User: The target is a stress-response A/B barrel domain-containing protein.

Target sequence: MSTKPIRRVTLFKIPTEEGQEQLLAKYRTLPQEALKDGAPYLLDIQAGKAFPDQRAQDFTLAVSTVFKNKEDMLFYDTECTGHAGIKKVAMAVHEGVMIVYFESIFD

Starting binder: SLEEVKEKPLDPNLFELLRELERERSPAGRAKLKRQIRNTIKDEIEYLHIRRAKSSDPRERREYREQIEELRELLREVSQ

Predicted structure:
């Protein structure tokens, strides 16, 4: 019974400004739309455009999500209707995605 | 068909969910897993359609079509 949350970083390669704004618009409502059994379940959500930097390797948008556990992360990916809308826009505008998830050494 | 799916770039949740489905015996547990699997397959099919629509390479377009058909077959199997 782990008590550590699961932190997740998602990076998108979205070459157009319009695509970045379309995806961010979906993320803006995620805190209210991400529900499990009628209740908010995401512990945190942050999203924003990447500042220009050659080390960013063409990733242009970053998202941070925190889940109580891996079960909630699986729900986010496979059942959450709030996230489903984000995925549809992301599929249309991105040309690459990187996802890393972990337990922080500081939690 | 499952082995062909495993050798393609796919959502890693799909492989884990299919393994869990083989072990799950309760009707409620199996129904939940099947819903999660169906949703995962549908997302992958939609993404492959988008990739195929953007491709001008006939070989690449054919490969996407074949992957979509394999996933549709798996979707039918899981929906039974």
């Amino acid at each position: 019974m782990s008590t550590k949350p699961i932190r997740r970083v998602t990076l998108f390669k979205i070459p157009t400004e319009e695509g970045q704004e379309q995806l961010l618009a979906k993320y803006r409502t995620l805190p209210q739309e991400a529900l499990k059994d009628g209740a908010p379940y995401l512990l945190d959500i942050q999203a924003g455009k990447a500042f220009p930097d050659q080390r960013a390797q063409d990733f242009t948008l970053a998202v941070s999500t925190v889940f109580k556990n891996k079960e909630d992360m699986l729900f986010y990916d496979t059942e959450c209707t709030g996230h489903a809308g984000i995925k549809k826009v992301a599929m249309a505008v991105h040309e690459g995605v990187m996802i890393v998830y972990f337990e922080s050494i500081f939690d | 068909s499952l082995e062909e799916v495993k050798e393609k770039p796919l959502d890693p949740n799909l492989f884990e969910l299919l393994r869990e489905l083989e072990r799950e015996r309760s009707p409620a547990g199996r129904a939940k897993l099947k819903r999660q699997i169906r949703n995962t397959i549908k997302d992958e099919i939609e993404y492959l359609h988008i990739r195929r629509a953007k491709s001008s390479d006939p070989r690449e377009r054919r490969e996407y079509r074949e992957q979509i058909e394999e996933l549709r077959e798996l979707l039918r199997e899981v929906s039974q």

Advisor: The structures and binding effects described here may be plausible, but they are predicted, not measured.

User: With the starting binder as the template, what does R35T/Y47N do?

Advisor: Binder Arg35 forms a salt bridge with target Glu79, and Tyr47 rests against target Met91 and His94. The pair of changes is predicted to impair binding severely. No reliable pose emerges, perhaps because a charge pair and an aromatic contact go together.

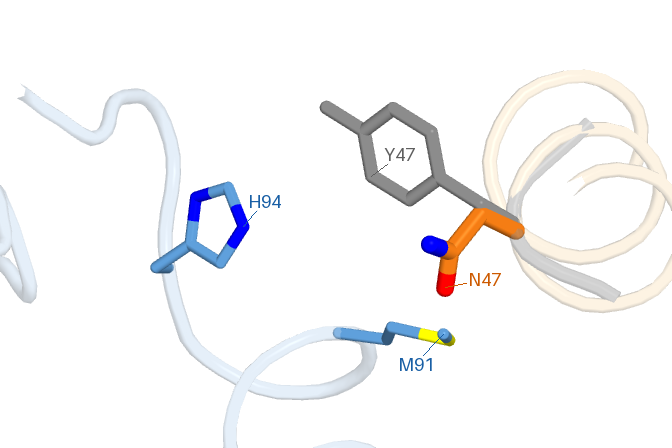
Y47N near Met91 and His94, with the old side chain gray, the new one orange and target residues blue. The close-ups each come from a single predicted structure, whose polar contacts are dashed; a bond that most other predictions lack is treated as absent in the text.

User: What about D43L/I50V?

Advisor: Binder Asp43 pairs with target Lys87 and, like Ile50, touches target Met91. This design is expected to reduce affinity. Both new residues reach Met91, and Leu43 lies against Lys87, but the salt bridge is gone, which may explain the cost.

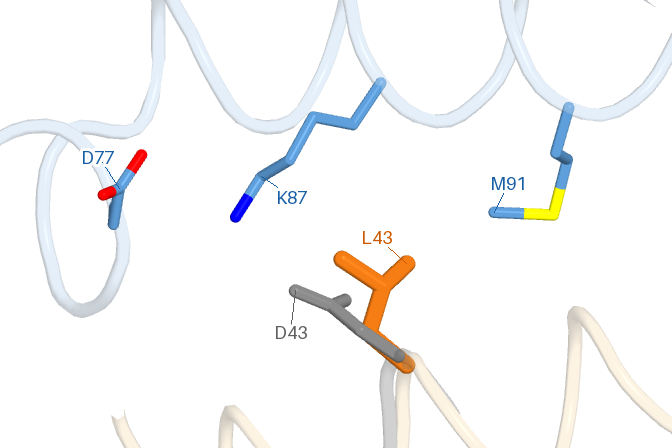
D43L with target Asp77, Lys87 and Met91.

User: And N39L/I50L?

Advisor: Binder Asn39 hydrogen-bonds to the backbone of target Thr78, while Ile50 meets target Met91. The changes are expected to hurt badly, leaving the binder's placement uncertain. Leucine's side chain cannot make that hydrogen bond, though the altered shape at 50 could also matter.

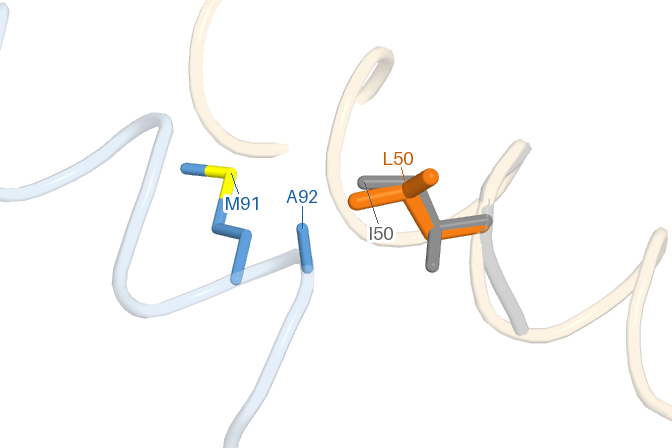
I50L beside target Met91 and Ala92.

User: How does N13H/L17M fare?

Advisor: Both original residues touch target Leu74, and Asn13 also hydrogen-bonds to target Asp77. The design is predicted to destabilize the complex greatly. It has no dependable pose; possibly the larger ring or longer chain fits this patch poorly.

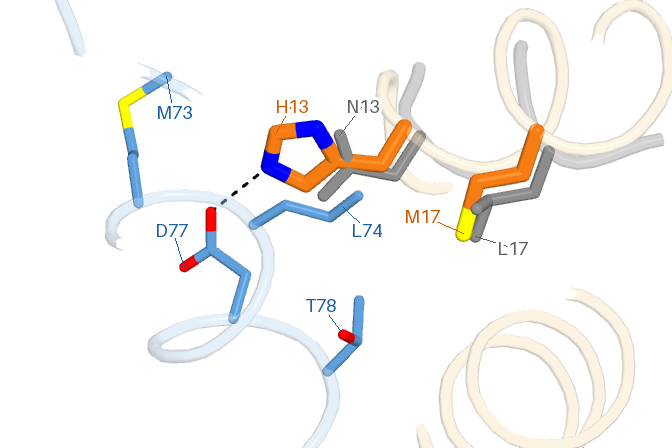
N13H/L17M near target Leu74, Asp77 and Thr78.

User: What happens with N13F/D43F?

Advisor: Binder Asn13 and Asp43 have polar partners in target Asp77 and Lys87, respectively. Two phenylalanines are predicted to be strongly deleterious. No clear binding mode remains, plausibly because the rings supply neither the hydrogen bond nor the salt bridge.

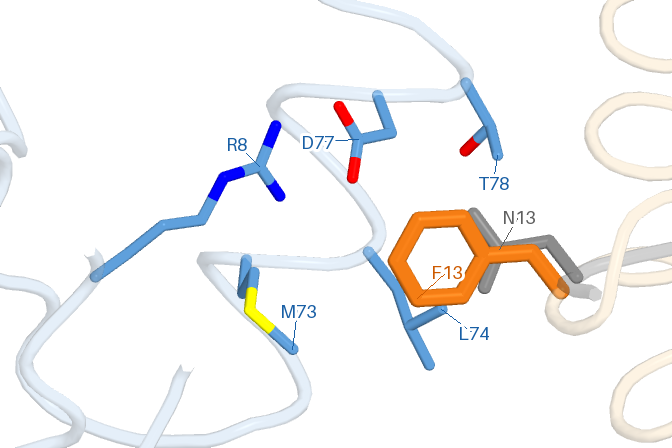
N13F near target Leu74, Asp77 and Thr78.

User: And N13H/R35V?

Advisor: Binder Asn13 contacts target Leu74 and Asp77, and Arg35 pairs with target Glu79. This combination is expected to reduce affinity sharply, and its contacts are uncertain. Valine cannot replace arginine's charge, although the histidine may share the blame.

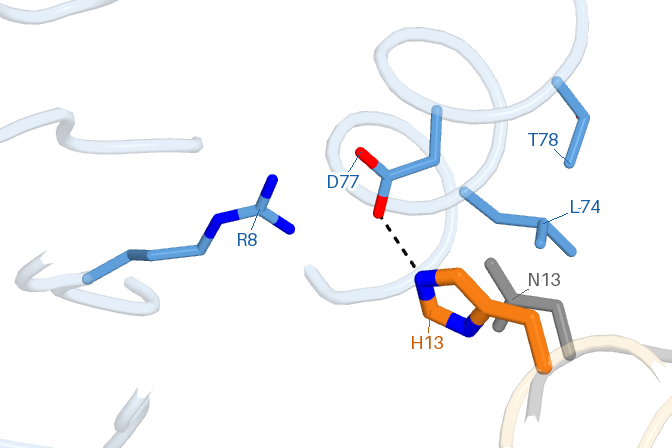
N13H with target Arg8, Leu74, Asp77 and Thr78.

User: What does N39K/I50W do?

Advisor: Binder Asn39 bonds to the target backbone at Thr78, and Ile50 leans on target Met91. Replacing them is predicted to impair binding greatly. The binder finds no convincing position, suggesting that one or both larger side chains are hard to accommodate.

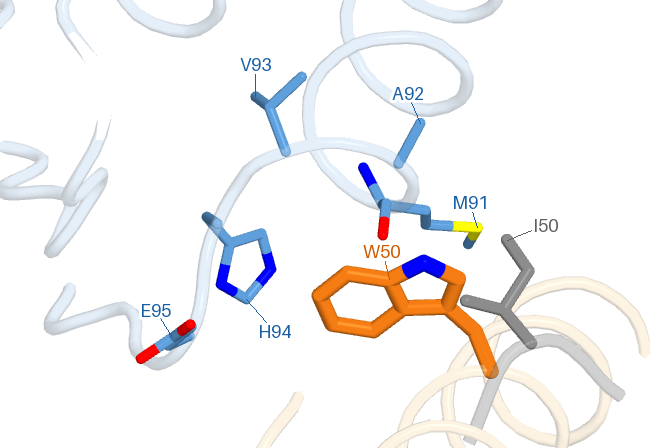
I50W near target Met91, Ala92 and His94.

User: How about N13K/K54I?

Advisor: Binder Asn13 hydrogen-bonds to target Asp77, and Lys54 to the backbone of target Ala92. The design is expected to hurt severely, with no trustworthy pose. Isoleucine lacks a side-chain donor, and lysine at 13 may have the wrong reach despite its complementary charge.

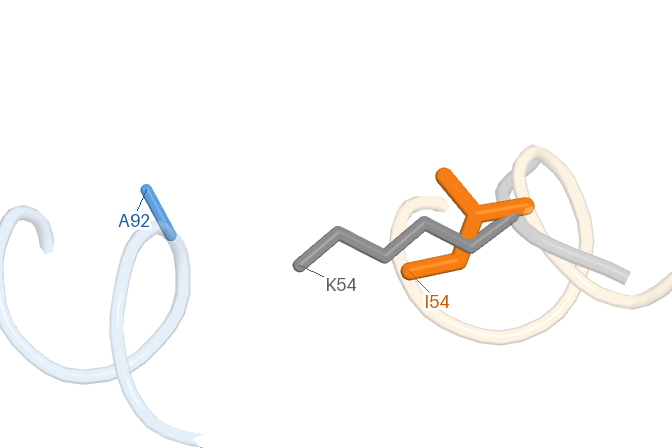
K54I beside target Ala92.

User: What about L10F/Q67A?

Advisor: Neither binder Leu10, in a loop, nor Gln67, in helix 4, touches the target consistently. The changes are predicted to improve binding, and this design becomes the template. The new residues make no lasting contact either, so contacts do not explain the gain.

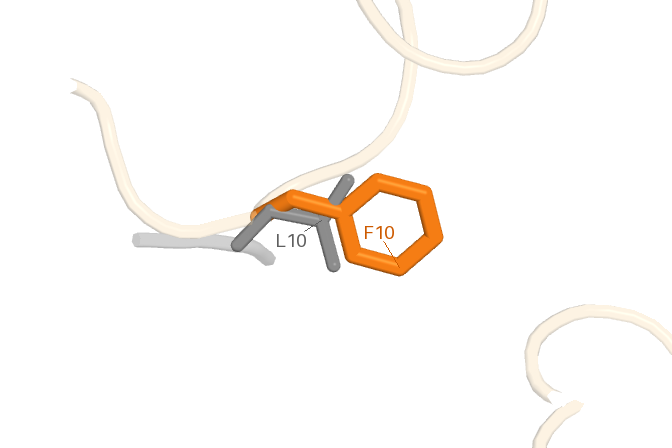
L10F, with no target residue close enough to draw.

User: What does Q36T/K54H do to that template?

Advisor: Binder Gln36 sits against target Leu74, Thr78 and Glu79, hydrogen-bonding to Glu79, while Lys54 grazes target Ala92 and His94. This pair is predicted to destabilize the complex severely. The pose is unresolved; threonine may be too short to preserve glutamine's contacts.

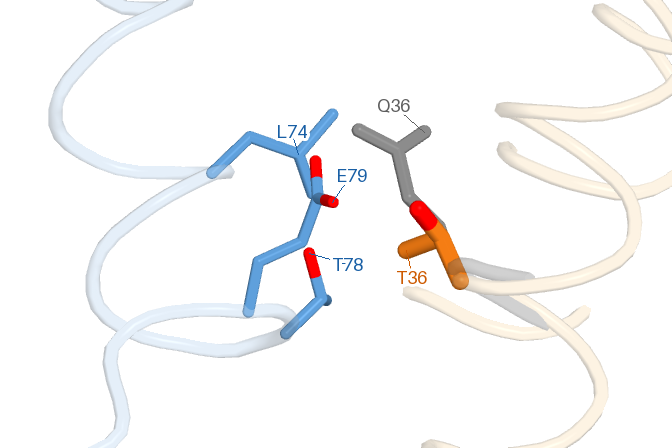
Q36T with target Leu74, Thr78 and Glu79.

User: And E46R/I50R?

Advisor: Binder Glu46 forms a salt bridge with target Lys88, and both original residues touch target Met91. The arginines are predicted to be highly deleterious. No reliable arrangement appears, perhaps because their positive charges repel Lys88 and poorly suit the nonpolar methionine.

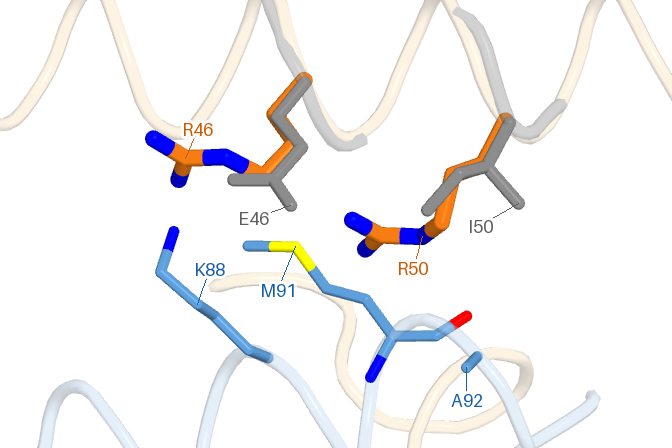
E46R/I50R near target Lys88, Met91 and Ala92.

User: How does Q36H/T40L fare?

Advisor: Binder Gln36 hydrogen-bonds to target Glu79, while Thr40 only brushes target Thr78. The design is expected to reduce affinity. His36 bonds to Thr78 instead, and Leu40 nestles against it. Binder Leu17 loses target Leu74, binder Tyr47 loses target His94, and binder Asp11 approaches the like-charged target Asp77. These costs may outweigh the new packing.

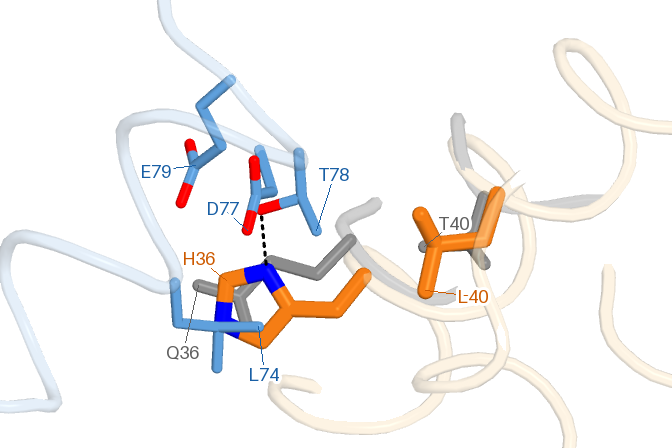
Q36H/T40L with target Leu74, Asp77, Thr78 and Glu79.

User: What about D43Q/K54V?

Advisor: Binder Asp43 engages target Lys87 and Met91, and Lys54 lightly touches target Ala92 and His94. These changes are expected to hurt greatly. No firm pose results, and losing the charge opposite Lys87 is one likely contributor.

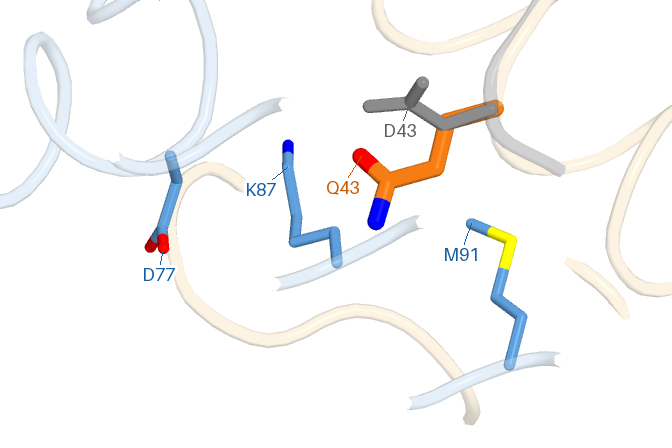
D43Q near target Asp77, Lys87 and Met91.

User: And L17M/D43E?

Advisor: Binder Leu17 touches target Leu74, and Asp43 contacts target Lys87 and Met91. The design is predicted to impair binding severely. Met17 shifts to target Thr78, while Glu43 keeps the salt bridge but loses Met91. Preserving charge seems insufficient when the packing changes.

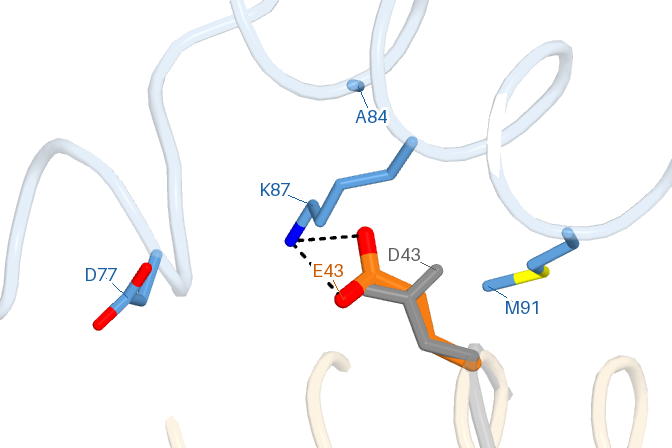
D43E with target Asp77, Ala84, Lys87 and Met91.

User: What happens with D11F/K34R?

Advisor: Binder Asp11, in the loop, and Lys34, in helix 3, have no persistent target partners. The pair is expected to enhance affinity and joins the template. Phe11 reaches target Met91, which binder Asp43 stops touching, and binder Tyr47 gains a hydrogen bond to target His94. Arg34 has no stable contact. Nonpolar cover for Met91 is a plausible reason, though neither change is tested alone.

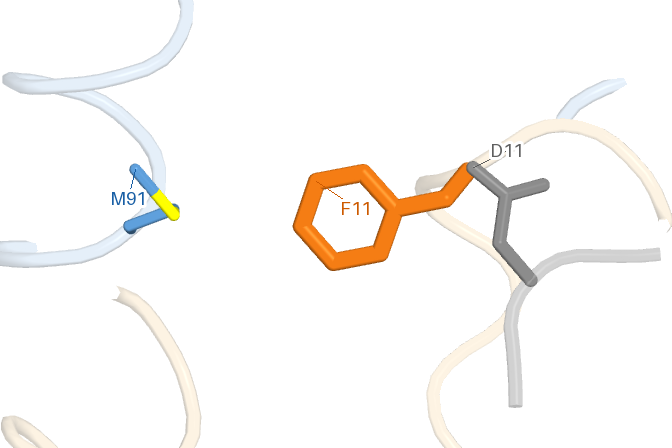
D11F beside target Met91.

User: How about P12V/F15A?

Advisor: Binder Pro12 rests on target Leu74 and Asp77, while Phe15, in helix 2, has no regular target contact. The design is predicted to be deleterious. Neither new residue holds the target. Binder Asp43 regains target Met91, but binder Phe10 loses its contact with target Val97, and the hydrogen bond to target His94 disappears. Proline's rigidity may help position the loop.

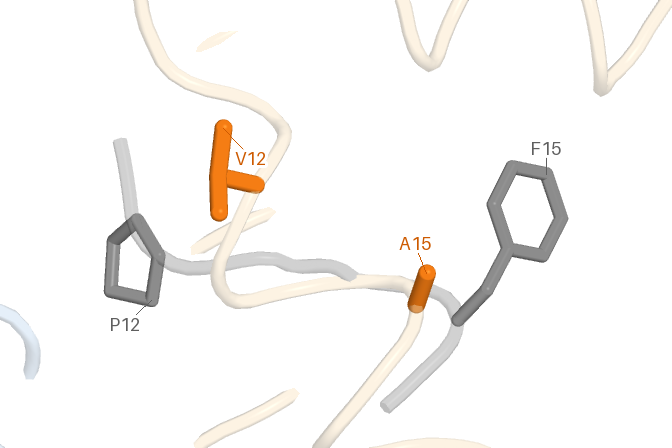
P12V/F15A, with no target residue near enough to show.

User: And F11Y/P12V?

Advisor: Binder Phe11 touches target Met91, and Pro12 touches target Leu74 and Asp77. Changing both is predicted to destabilize the complex. Those contacts vanish, binder Phe10 also leaves Met91, and binder Tyr47 loses its bond to target His94. Both designs containing P12V loosen the loop's contacts, which suggests a role for proline without isolating it.

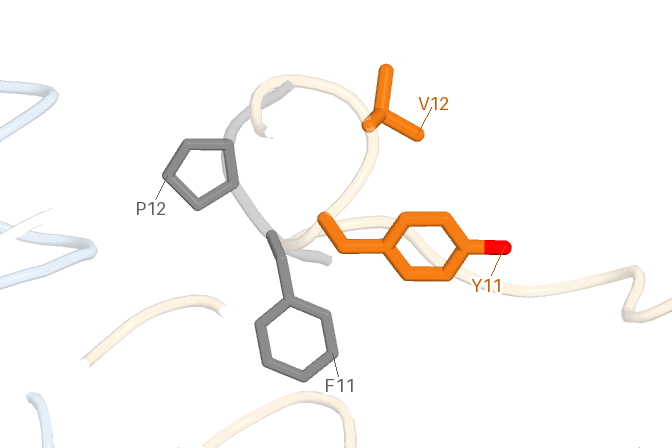
F11Y/P12V, with no target residue within drawing range.

User: What does E46H/Y47R do?

Advisor: Binder Glu46 pairs with target Lys88, Tyr47 hydrogen-bonds to target His94, and both touch target Met91. The changes are expected to reduce affinity greatly. Both replacements still meet Met91, and binder Asn39 gains packing against target Thr78, so the missing polar links probably matter.

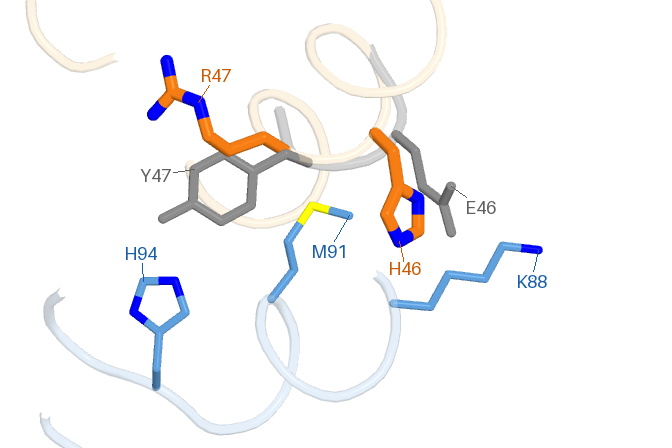
E46H/Y47R with target Lys88, Met91 and His94.

User: What about K6L/K8D?

Advisor: Binder Lys6, in helix 1, and Lys8, in the loop, make no sustained target contact. This design is predicted to be beneficial and becomes the template. Leu6 has no steady partner, and Asp8 only skims target Val97. However, binder Pro9, Arg35 and Asp43 gain packing against target Val97, Glu79 and Met91, respectively, so the effect may be indirect.

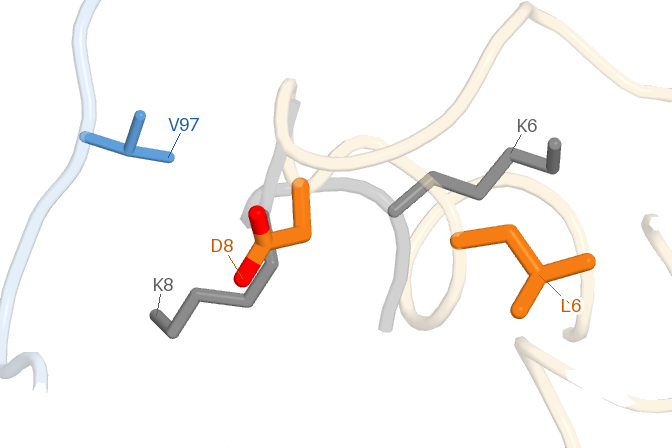
K6L/K8D near target Val97.

User: Which design is best overall?

Advisor: The one carrying K6L/K8D/L10F/D11F/K34R/Q67A is predicted to improve binding greatly over the start, and its interface is modelled with confidence.

Final binder: SLEEVLEDPFFPNLFELLRELERERSPAGRAKLRRQIRNTIKDEIEYLHIRRAKSSDPRERREYREAIEELRELLREVSQ

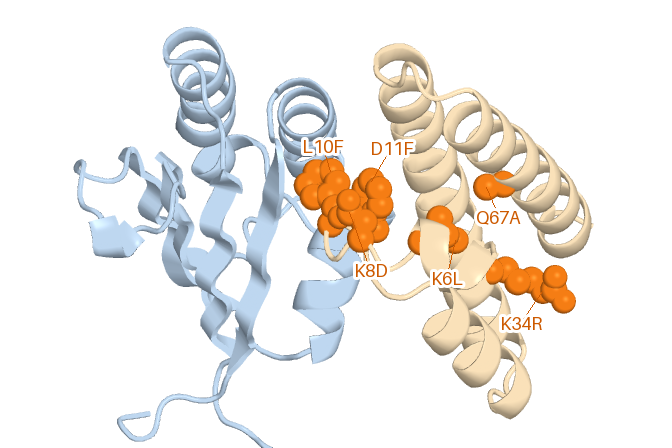
The final complex, with the target pale blue, the binder pale orange and side chains that differ from the start as orange spheres.

User: What does this target want from a binder?

Advisor: The predictions favor a helix 3 that complements the target's charges: binder Lys32 and Arg35 opposite target Glu71 and Glu79, and binder Asp43 and Glu46 opposite target Lys87 and Lys88. They also favor hydrogen-bonding side chains, with binder Gln36 and Tyr47 reaching target Glu79 and His94, and binder Asn39 and Lys54 reaching the target backbone at Thr78 and Ala92.

Nonpolar packing centers on target Met91, surrounded by binder Phe10, Phe11, Tyr47 and Ile50. Binder Pro9 and Phe10 cover target Val97, while binder Pro12 and Leu17 cover target Leu74.

Because the changes come in pairs, individual preferences remain inferences. The predictions disfavor removing the salt bridges and hydrogen bonds, replacing binder Pro12, and even the conservative pair L17M/D43E. They favor keeping the established contacts and changing positions that do not yet engage the target, especially in the loop before helix 2.